Mutating a minibinder against a Sneathiella CAP domain protein

The chemical problem at this site is a mixed surface. On this CAP domain-containing protein from Sneathiella, strands, helices and loops place greasy side chains among charged ones and exposed backbone groups. A binder has to cover the greasy parts without leaving polar atoms short of partners.

Target sequence: MDLDTELVKLINIFRETENIPSLTQDASLDTAAAKHAFFMQQNNTLSHVGENDSSFTDRLTAEGVQYLTAAENVALGKPEASEVLTLWSESEPHRATLLDPKYSHVGVALAISPIARNTAGLAFWSASFIQSVPPEDKEKGPQPSSLPNAEEPARHPASPEAVSPINPDPKIEQPAKN

The starting binder, 65 residues long: MRKVKIPKGWEPLITIQLNENTALVIAKRKGASEDDAELALIRQDGEDAEPKMRHIFEDEVPFAI

Co-folded model of the target and the binder:
């Protein structure tokens, strides 16, 4: 099992123990997470700020993700899914994101940093969580419009953005930037 | 993000910025073999502060933001 898929499984086990519905792994969220994990690894930086000074929501929008609210957890650690889950579960802001019942979808990725030799290496992890936009007009019956996707909620570019609710590091809240 | 400075006498093999004041490094003493490299945290509380290095064990490594 891929380490990113294993982490989603562990997150969902954790949510199940708290009686919270499981998250659905989403390919566009995985892609956003992968690009950011790669960026962090290439720049040797653990950060919510990504390529081209992007915010995590900029990165979601770039992948065509639509959401009502969203959050991001990042970590640097061994390429071991259980270690990352434990780390996040023991940090109150990260734990809150893992267990937030508003979120419906998740994407996860890691990028492994080559590090001196007698370790298993270090990995930059990125996880993005969203509350999906409700399907547009799920009412039965034919659409008056000719658009063929009336019954299926496409993952549209996000409109509302929530700043990451998980931020144990004051750097994410940089008041001078407002 | 401001980058933490490496203390004198050390050569980093890799430096990973965790925040503006803290970096994780694998570093060796100048002139030492790469096999003698050590895992450490460097803290520098501001651009004008002296960077300080603390050796750490691998089980202290996972970091989140």
């Amino acid at each position: 099992m891929d380490l990113d898929t294993e982490l989603v499984k562990l997150i969902n086990i954790f949510r199940e123990t708290e009686n919270i519905p499981s998250l659905t792994q989403d390919a566009s969220l995985d892609t956003a997470a992968a690009k950011h994990a790669f960026f962090m690894q290439q720049n040797n930086t653990l950060s919510h700020v990504g390529e081209n000074d992007s915010s995590f929501t900029d990165r979601l929008t770039a992948e065509g993700v639509q959401y009502l609210t969203a959050a991001e957890n990042v970590a640097l650690g061994k390429p071991e899914a259980s270690e990352v889950l434990t780390l996040w579960s023991e940090s109150e802001p990260h734990r809150a994101t893992l267990l937030d019942p508003k979120y419906s979808h998740v994407g996860v990725a890691l990028a492994i940093s080559p590090i001196a030799r007698n370790t298993a290496g270090l990995a930059f992890w990125s996880a993005s969580f969203i509350q999906s936009v409700p399907p547009e007009d799920k009412e039965k019956g034919p659409q008056p419009s000719s658009l063929p996707n009336a019954e299926e909620p496409a993952r549209h570019p996000a409109s509302p953005e929530a700043v990451s609710p998980i931020n144990p590091d004051p750097k994410i809240e940089q008041p001078a930037k407002n | 993000m401001r980058k933490v400075k490496i203390p004198k006498g050390w050569e980093p093999l890799i430096t990973i910025q965790l925040n503006e004041n803290t970096a994780l490094v694998i570093a060796k003493r100048k002139g030492a073999s790469e096999d003698d490299a050590e895992l450490a945290l460097i803290r520098q509380d501001g651009e004008d502060a002296e960077p300080k290095m603390r050796h750490i064990f691998e089980d202290e490594v996972p970091f989140a933001i």

Every structure and binding effect here is a computational prediction, with nothing measured. Mutations are always in the binder, and each mutant is compared with its parent, the best design so far.

1. Glutamate 58 goes to aspartate and isoleucine 65 to arginine. Glu58 rests on the target's Thr119, while the terminal Ile65 packs against Leu46, Ser47, His48 and Val74. The pair is predicted to favor binding and becomes the parent. In a shifted pose, Asp58 only grazes the target's Lys78. Arg65 keeps the backbone hydrogen bonds to His48, Val74 and His94 and adds a side-chain bond to the Leu46 backbone. That bond may help, though neither mutation is isolated.

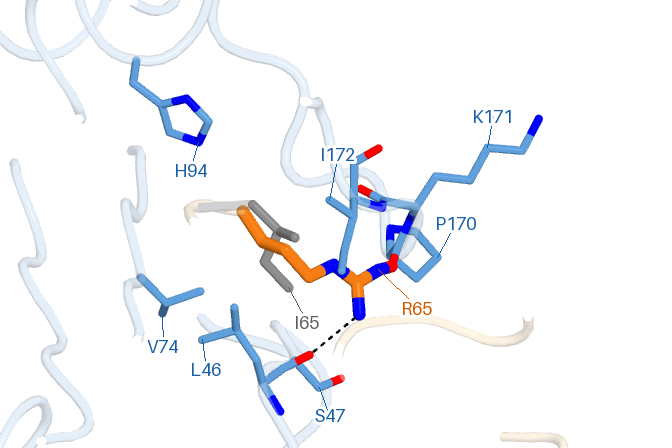
Isoleucine 65 to arginine near Leu46, Val74 and His94, with the old side chain gray, the new one orange and target residues blue. Throughout, dashed lines are the polar contacts of just the one model drawn; some don't hold up in repeat predictions, and the text doesn't count them.

2. Proline 62 and phenylalanine 63 both become valine. Pro62 sits on the target's Glu83 and Leu87, and Phe63 pairs backbones with Leu76 and touches Asn178. Predicted affinity falls steeply, and no reliable pose emerges. Valine suits strands, but may be too small to replace the ring. Either mutation could be responsible.

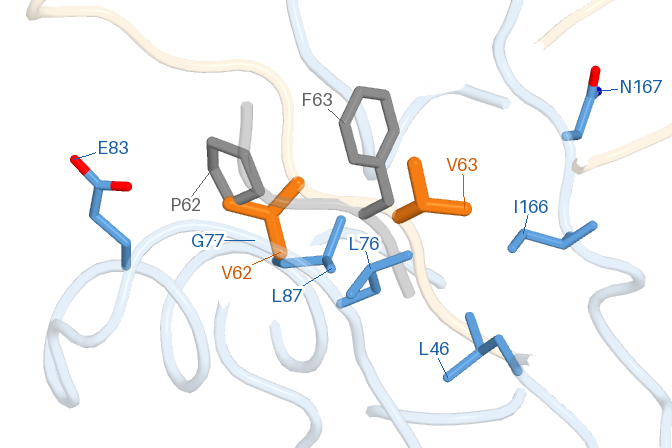
Valines at 62 and 63 near the target's Leu76, Glu83 and Leu87.

3. Aspartate 36 goes to tyrosine and arginine 65 to methionine. Asp36 has no lasting target contact, whereas Arg65 bonds to the target's Leu46 backbone. The result is modelled as a looser binder than the parent. The pose moves, and Tyr36 finds no partner. Met65 packs on Leu46, His48 and Val74, but its side chain cannot donate arginine's hydrogen bond, a plausible cost.

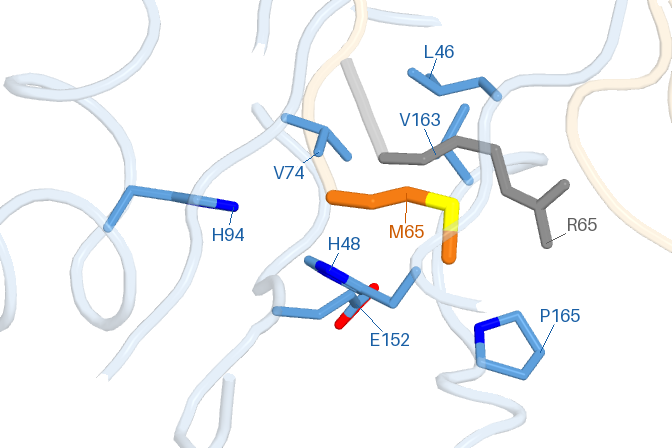
Arginine 65 to methionine near the target's Leu46, His48 and Val74.

4. Aspartate 58 returns to glutamate, and phenylalanine 63 becomes isoleucine. Asp58 brushes the target's Lys78, and Phe63 lies along Leu76. The computed affinity trails the parent's by a wide margin, with no dependable pose. Since the starting design docks with Glu58, suspicion falls on the branched isoleucine replacing a flat ring.

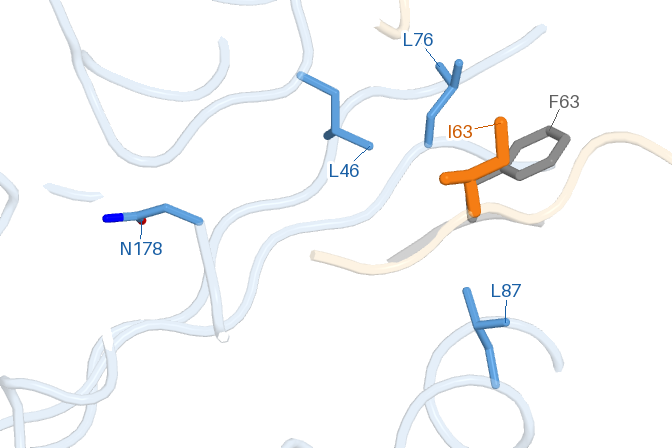
Phenylalanine 63 to isoleucine near the target's Leu76 and Asn178.

5. Asparagine 19 goes to isoleucine and arginine 65 to tyrosine. Asn19 has no steady partner, and Arg65 lies against the target's Leu46 and Ser47. The predicted interaction loses much of its strength. In a new pose, Ile19 touches Pro160 and Tyr65 packs broadly, reaching Pro157. The side-chain bond to Leu46 is gone, and extra packing apparently cannot compensate, though Ile19 may share the blame.

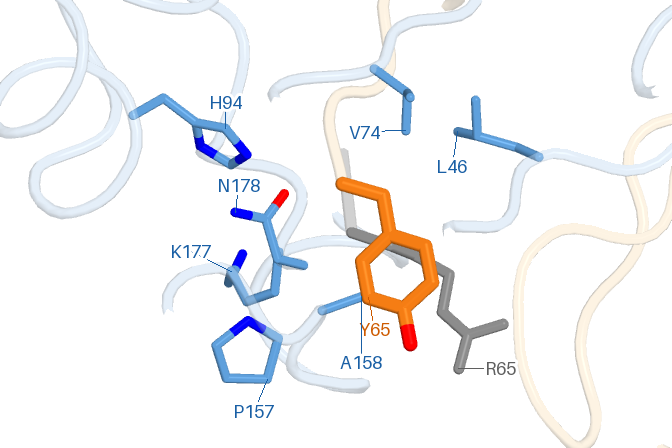
Arginine 65 to tyrosine near the target's Leu46, Val74 and Pro157.

6. Asparagine 19, which makes no steady contact, becomes aspartate, and arginine 65, bonded to the target's Leu46, returns to isoleucine. These mutations are predicted to disfavor binding. Asp19 stays unengaged, Ile65 regains its original packing, and the binder's Glu34 forms a salt bridge with the target's Arg117. The decline despite that bridge suggests that Arg65 matters in mutant 1.

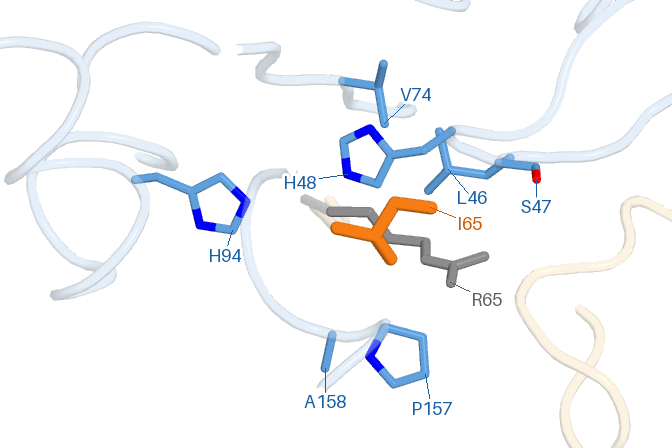
Arginine 65 to isoleucine near the target's Leu46, Ser47, His48 and Val74.

7. Valine 61 goes to tryptophan and proline 62 to aspartate. Val61 skims the target's Leu76, Gly77 and Leu122, and Pro62 rests on Glu83 and Leu87. Modelled affinity drops sharply, and the mutant has no convincing pose. Aspartate could be repelled by Glu83, or tryptophan could crowd the strand edge.

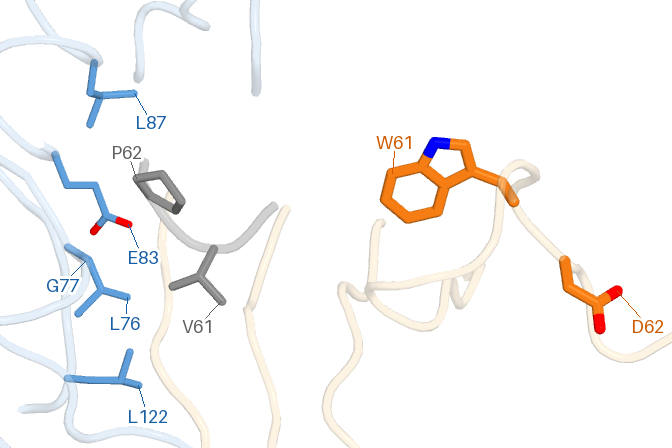
Tryptophan 61 and aspartate 62 near the target's Leu76, Glu83 and Leu87.

8. Leucine 39 goes to alanine and proline 62 to arginine. Leu39 has no regular target contact, and Pro62 lies against the target's helix at Glu83 and Leu87. This is predicted to be a tighter binder, and it becomes the parent. The pose shifts, and Arg62 makes salt bridges with Glu83 and Glu90 while still packing on Leu87. Charge pairing is the likely benefit, although Ala39, still out of contact, could act through the fold.

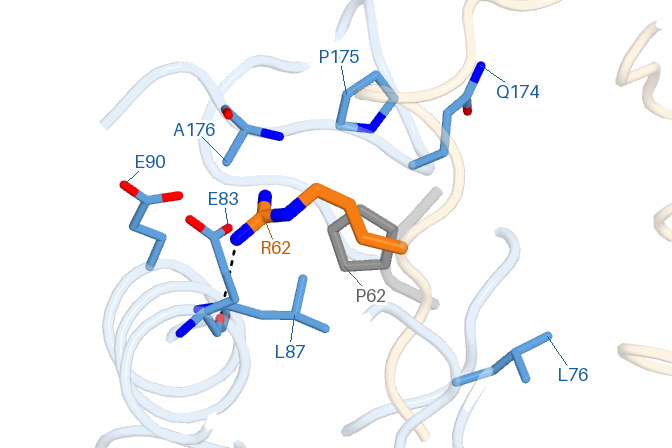
Proline 62 to arginine near the target's Glu83, Leu87 and Glu90.

9. Arginine 65, which packs on the target's Leu46 and bonds to its backbone, becomes glutamate. The expected affinity lags far behind the parent's, and no trustworthy pose is found. This single mutation shows that the side chain matters here. Glutamate cannot donate to a backbone carbonyl, and its charge may clash with the target's nearby Glu161.

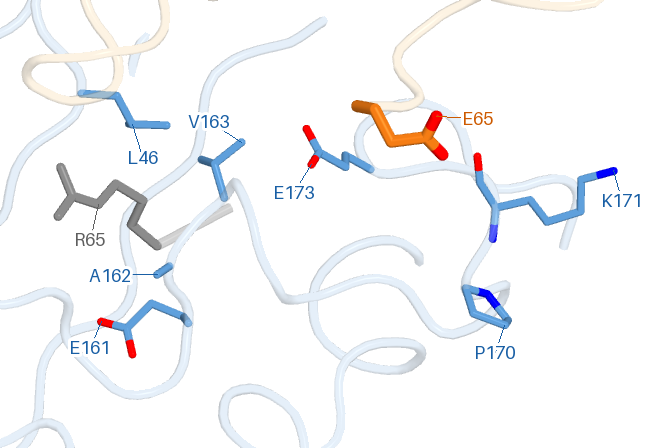
Arginine 65 to glutamate near the target's Leu46 and Glu161.

10. Glutamine 17 goes to serine and arginine 62 to isoleucine. Gln17 pairs backbones with the target's Asn44 and Leu46, and Arg62 bridges Glu83 and Glu90. The modelled interaction loses strength. Ser17 preserves the pairing, while Ile62 packs on Gly77, Glu83, Leu87 and Ile166 in a shifted pose. The salt bridges disappear, as does the bond from the binder's Arg65 to His48, which probably outweighs the added packing.

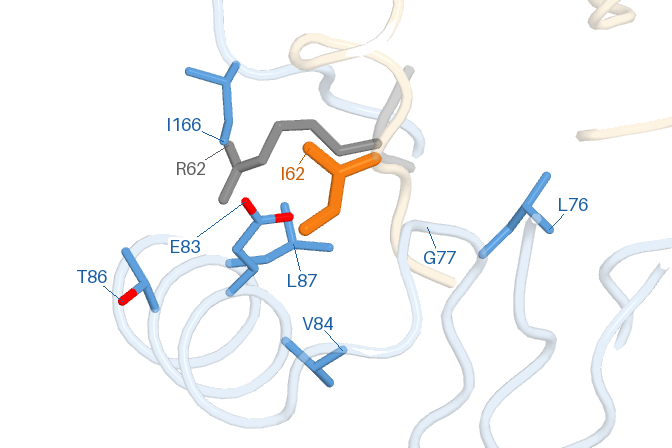
Arginine 62 to isoleucine near the target's Glu83, Leu87 and Ile166.

11. Glutamate 60 goes to aspartate and alanine 64 to isoleucine. Glu60 has no consistent partner, and Ala64 sits against the target's Leu87 and His94. The pair is computed to disfavor binding strongly. Asp60 touches Lys177 and Ile64 additionally reaches Ala75, Trp88 and Glu173, but the binder's Arg62 loses its bridge to Glu90. The bulkier residue at 64 may disturb its neighbors, though it is not tested alone.

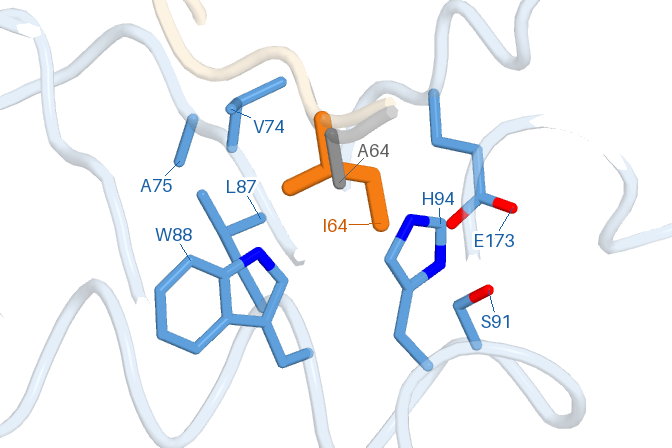
Alanine 64 to isoleucine near the target's Leu87, Trp88 and His94.

12. Arginine 62 returns to proline and arginine 65 to isoleucine. The first bridges the target's Glu83 and Glu90, and the second bonds to Leu46. Predicted affinity falls a long way, with no credible pose. Losing both polar anchors probably hurts. Still, the starting design docks with these same residues, so contacts alone do not explain the severity.

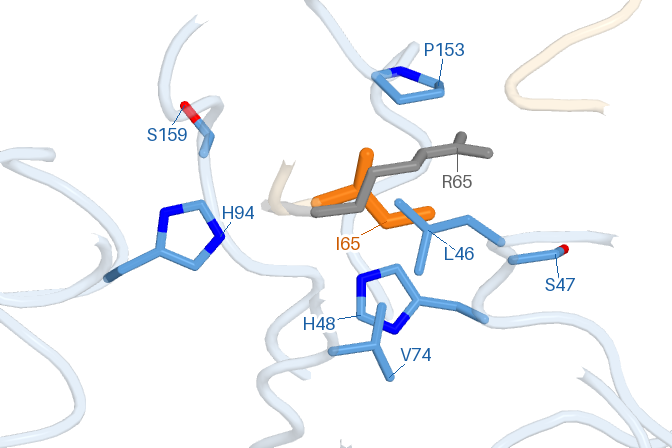
Arginine 65 to isoleucine near the target's Leu46, His48 and His94.

13. Alanine 39, which has no steady contact, becomes lysine, and arginine 62, paired with the target's glutamates, becomes phenylalanine. The mutant is modelled as a much looser binder. Lys39 stays unengaged, and Phe62 packs on Gly77, Lys78, Leu87 and Leu122 without salt bridges. As the pose moves, the binder's Gln17 loses its bond to Asn44 and Leu18 leaves Leu46. The ring may pull the binder out of alignment.

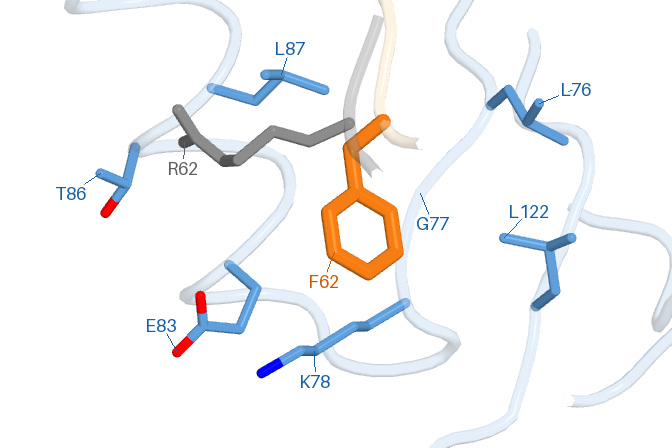
Arginine 62 to phenylalanine near the target's Lys78, Leu87 and Leu122.

14. Leucine 13 goes to methionine and phenylalanine 63 to tyrosine. Leu13 grazes the target's Ile115, while Phe63 pairs with Leu76 and now packs on Val163. The predicted affinity is far below the parent's, and no pose is dependable. Tyrosine's hydroxyl may be unwelcome among these greasy residues, but an effect of Met13 cannot be excluded.

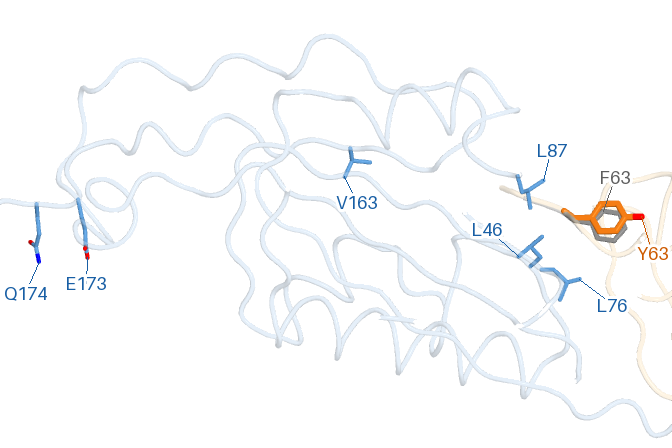
Phenylalanine 63 to tyrosine near the target's Leu76 and Val163.

15. Leucine 41 goes to tyrosine and phenylalanine 63 to methionine. Leu41 has no persistent target contact, and Phe63 meets the target's Leu76 and Val163. The computed interaction weakens greatly, leaving no reliable pose. Flexible methionine may lack the shape needed at 63, or Tyr41 may upset the binder's fold.

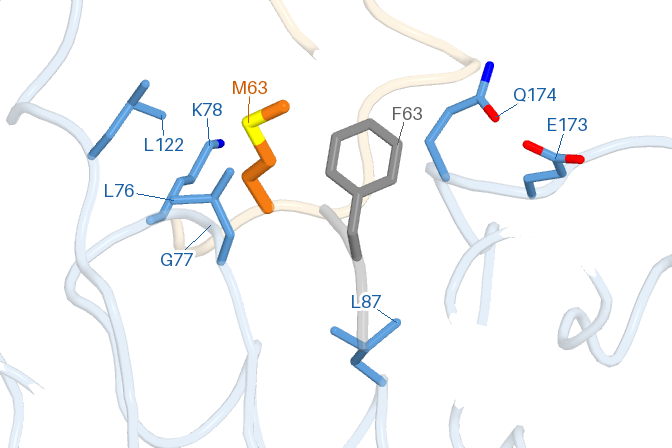
Phenylalanine 63 to methionine near the target's Leu76 and Leu87.

16. Histidine 55, a strand residue with no steady target contact, becomes tryptophan. This mutation is predicted to favor binding strongly and is carried forward. Trp55 packs on Gln174 and Pro175 in the target's C-terminal tail. The pose shifts, the binder's Arg54 bonds to the Asn167 backbone, and Phe63 packs on Leu76. The broad indole ring probably gives the tail a surface to settle on.

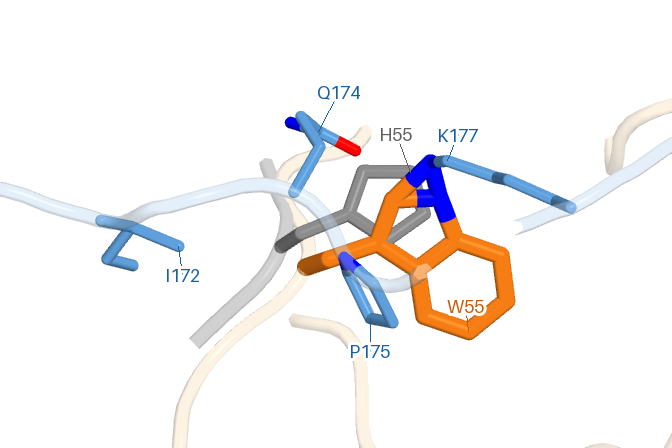
Histidine 55 to tryptophan near the target's Gln174 and Pro175.

Mutant 16 is the best overall, with a confidently modelled interface and predicted binding far better than the start's. It carries Ala39, Trp55, Asp58, Arg62 and Arg65.

Final sequence: MRKVKIPKGWEPLITIQLNENTALVIAKRKGASEDDAEAALIRQDGEDAEPKMRWIFDDEVRFAR

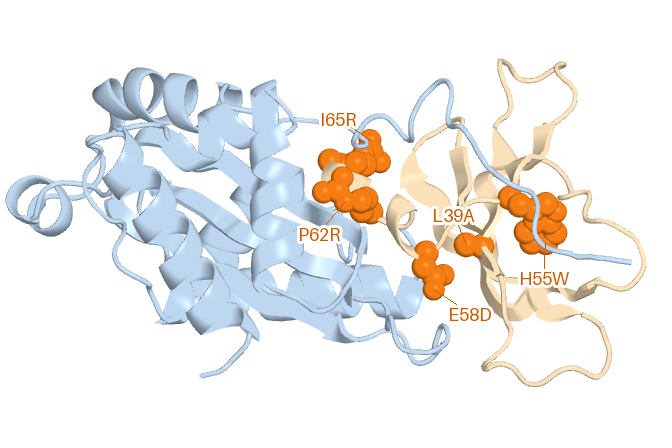
The final complex, with the target pale blue, the binder pale orange and the mutated side chains as orange spheres.

The predictions favor a binder that holds the target through backbone hydrogen bonds: binder residue 17 with Asn44 and Leu46, residue 63 with Leu76, and residue 65 with His48, Val74 and His94. The binder's Ile14, Ile16, Leu18 and Ile26 add greasy packing around the target's Leu46, Leu76, Ile115 and Phe124.

Among side chains, they favor arginine at 62 for the acidic helix, where the final model keeps the Glu90 bridge, and arginine at 65 for the Leu46 backbone and Glu161. Asp58 ends up paired with the target's Arg117. Position 64 appears to want a small residue, and 63 phenylalanine, although every replacement at either comes with a second mutation. Tryptophan at 55 engages the target's tail, whose contacts vary between models and deserve caution.

The predictions argue against acid at 65, and probably at 62, and against trading either arginine for a hydrophobic residue, even one that touches more of the target.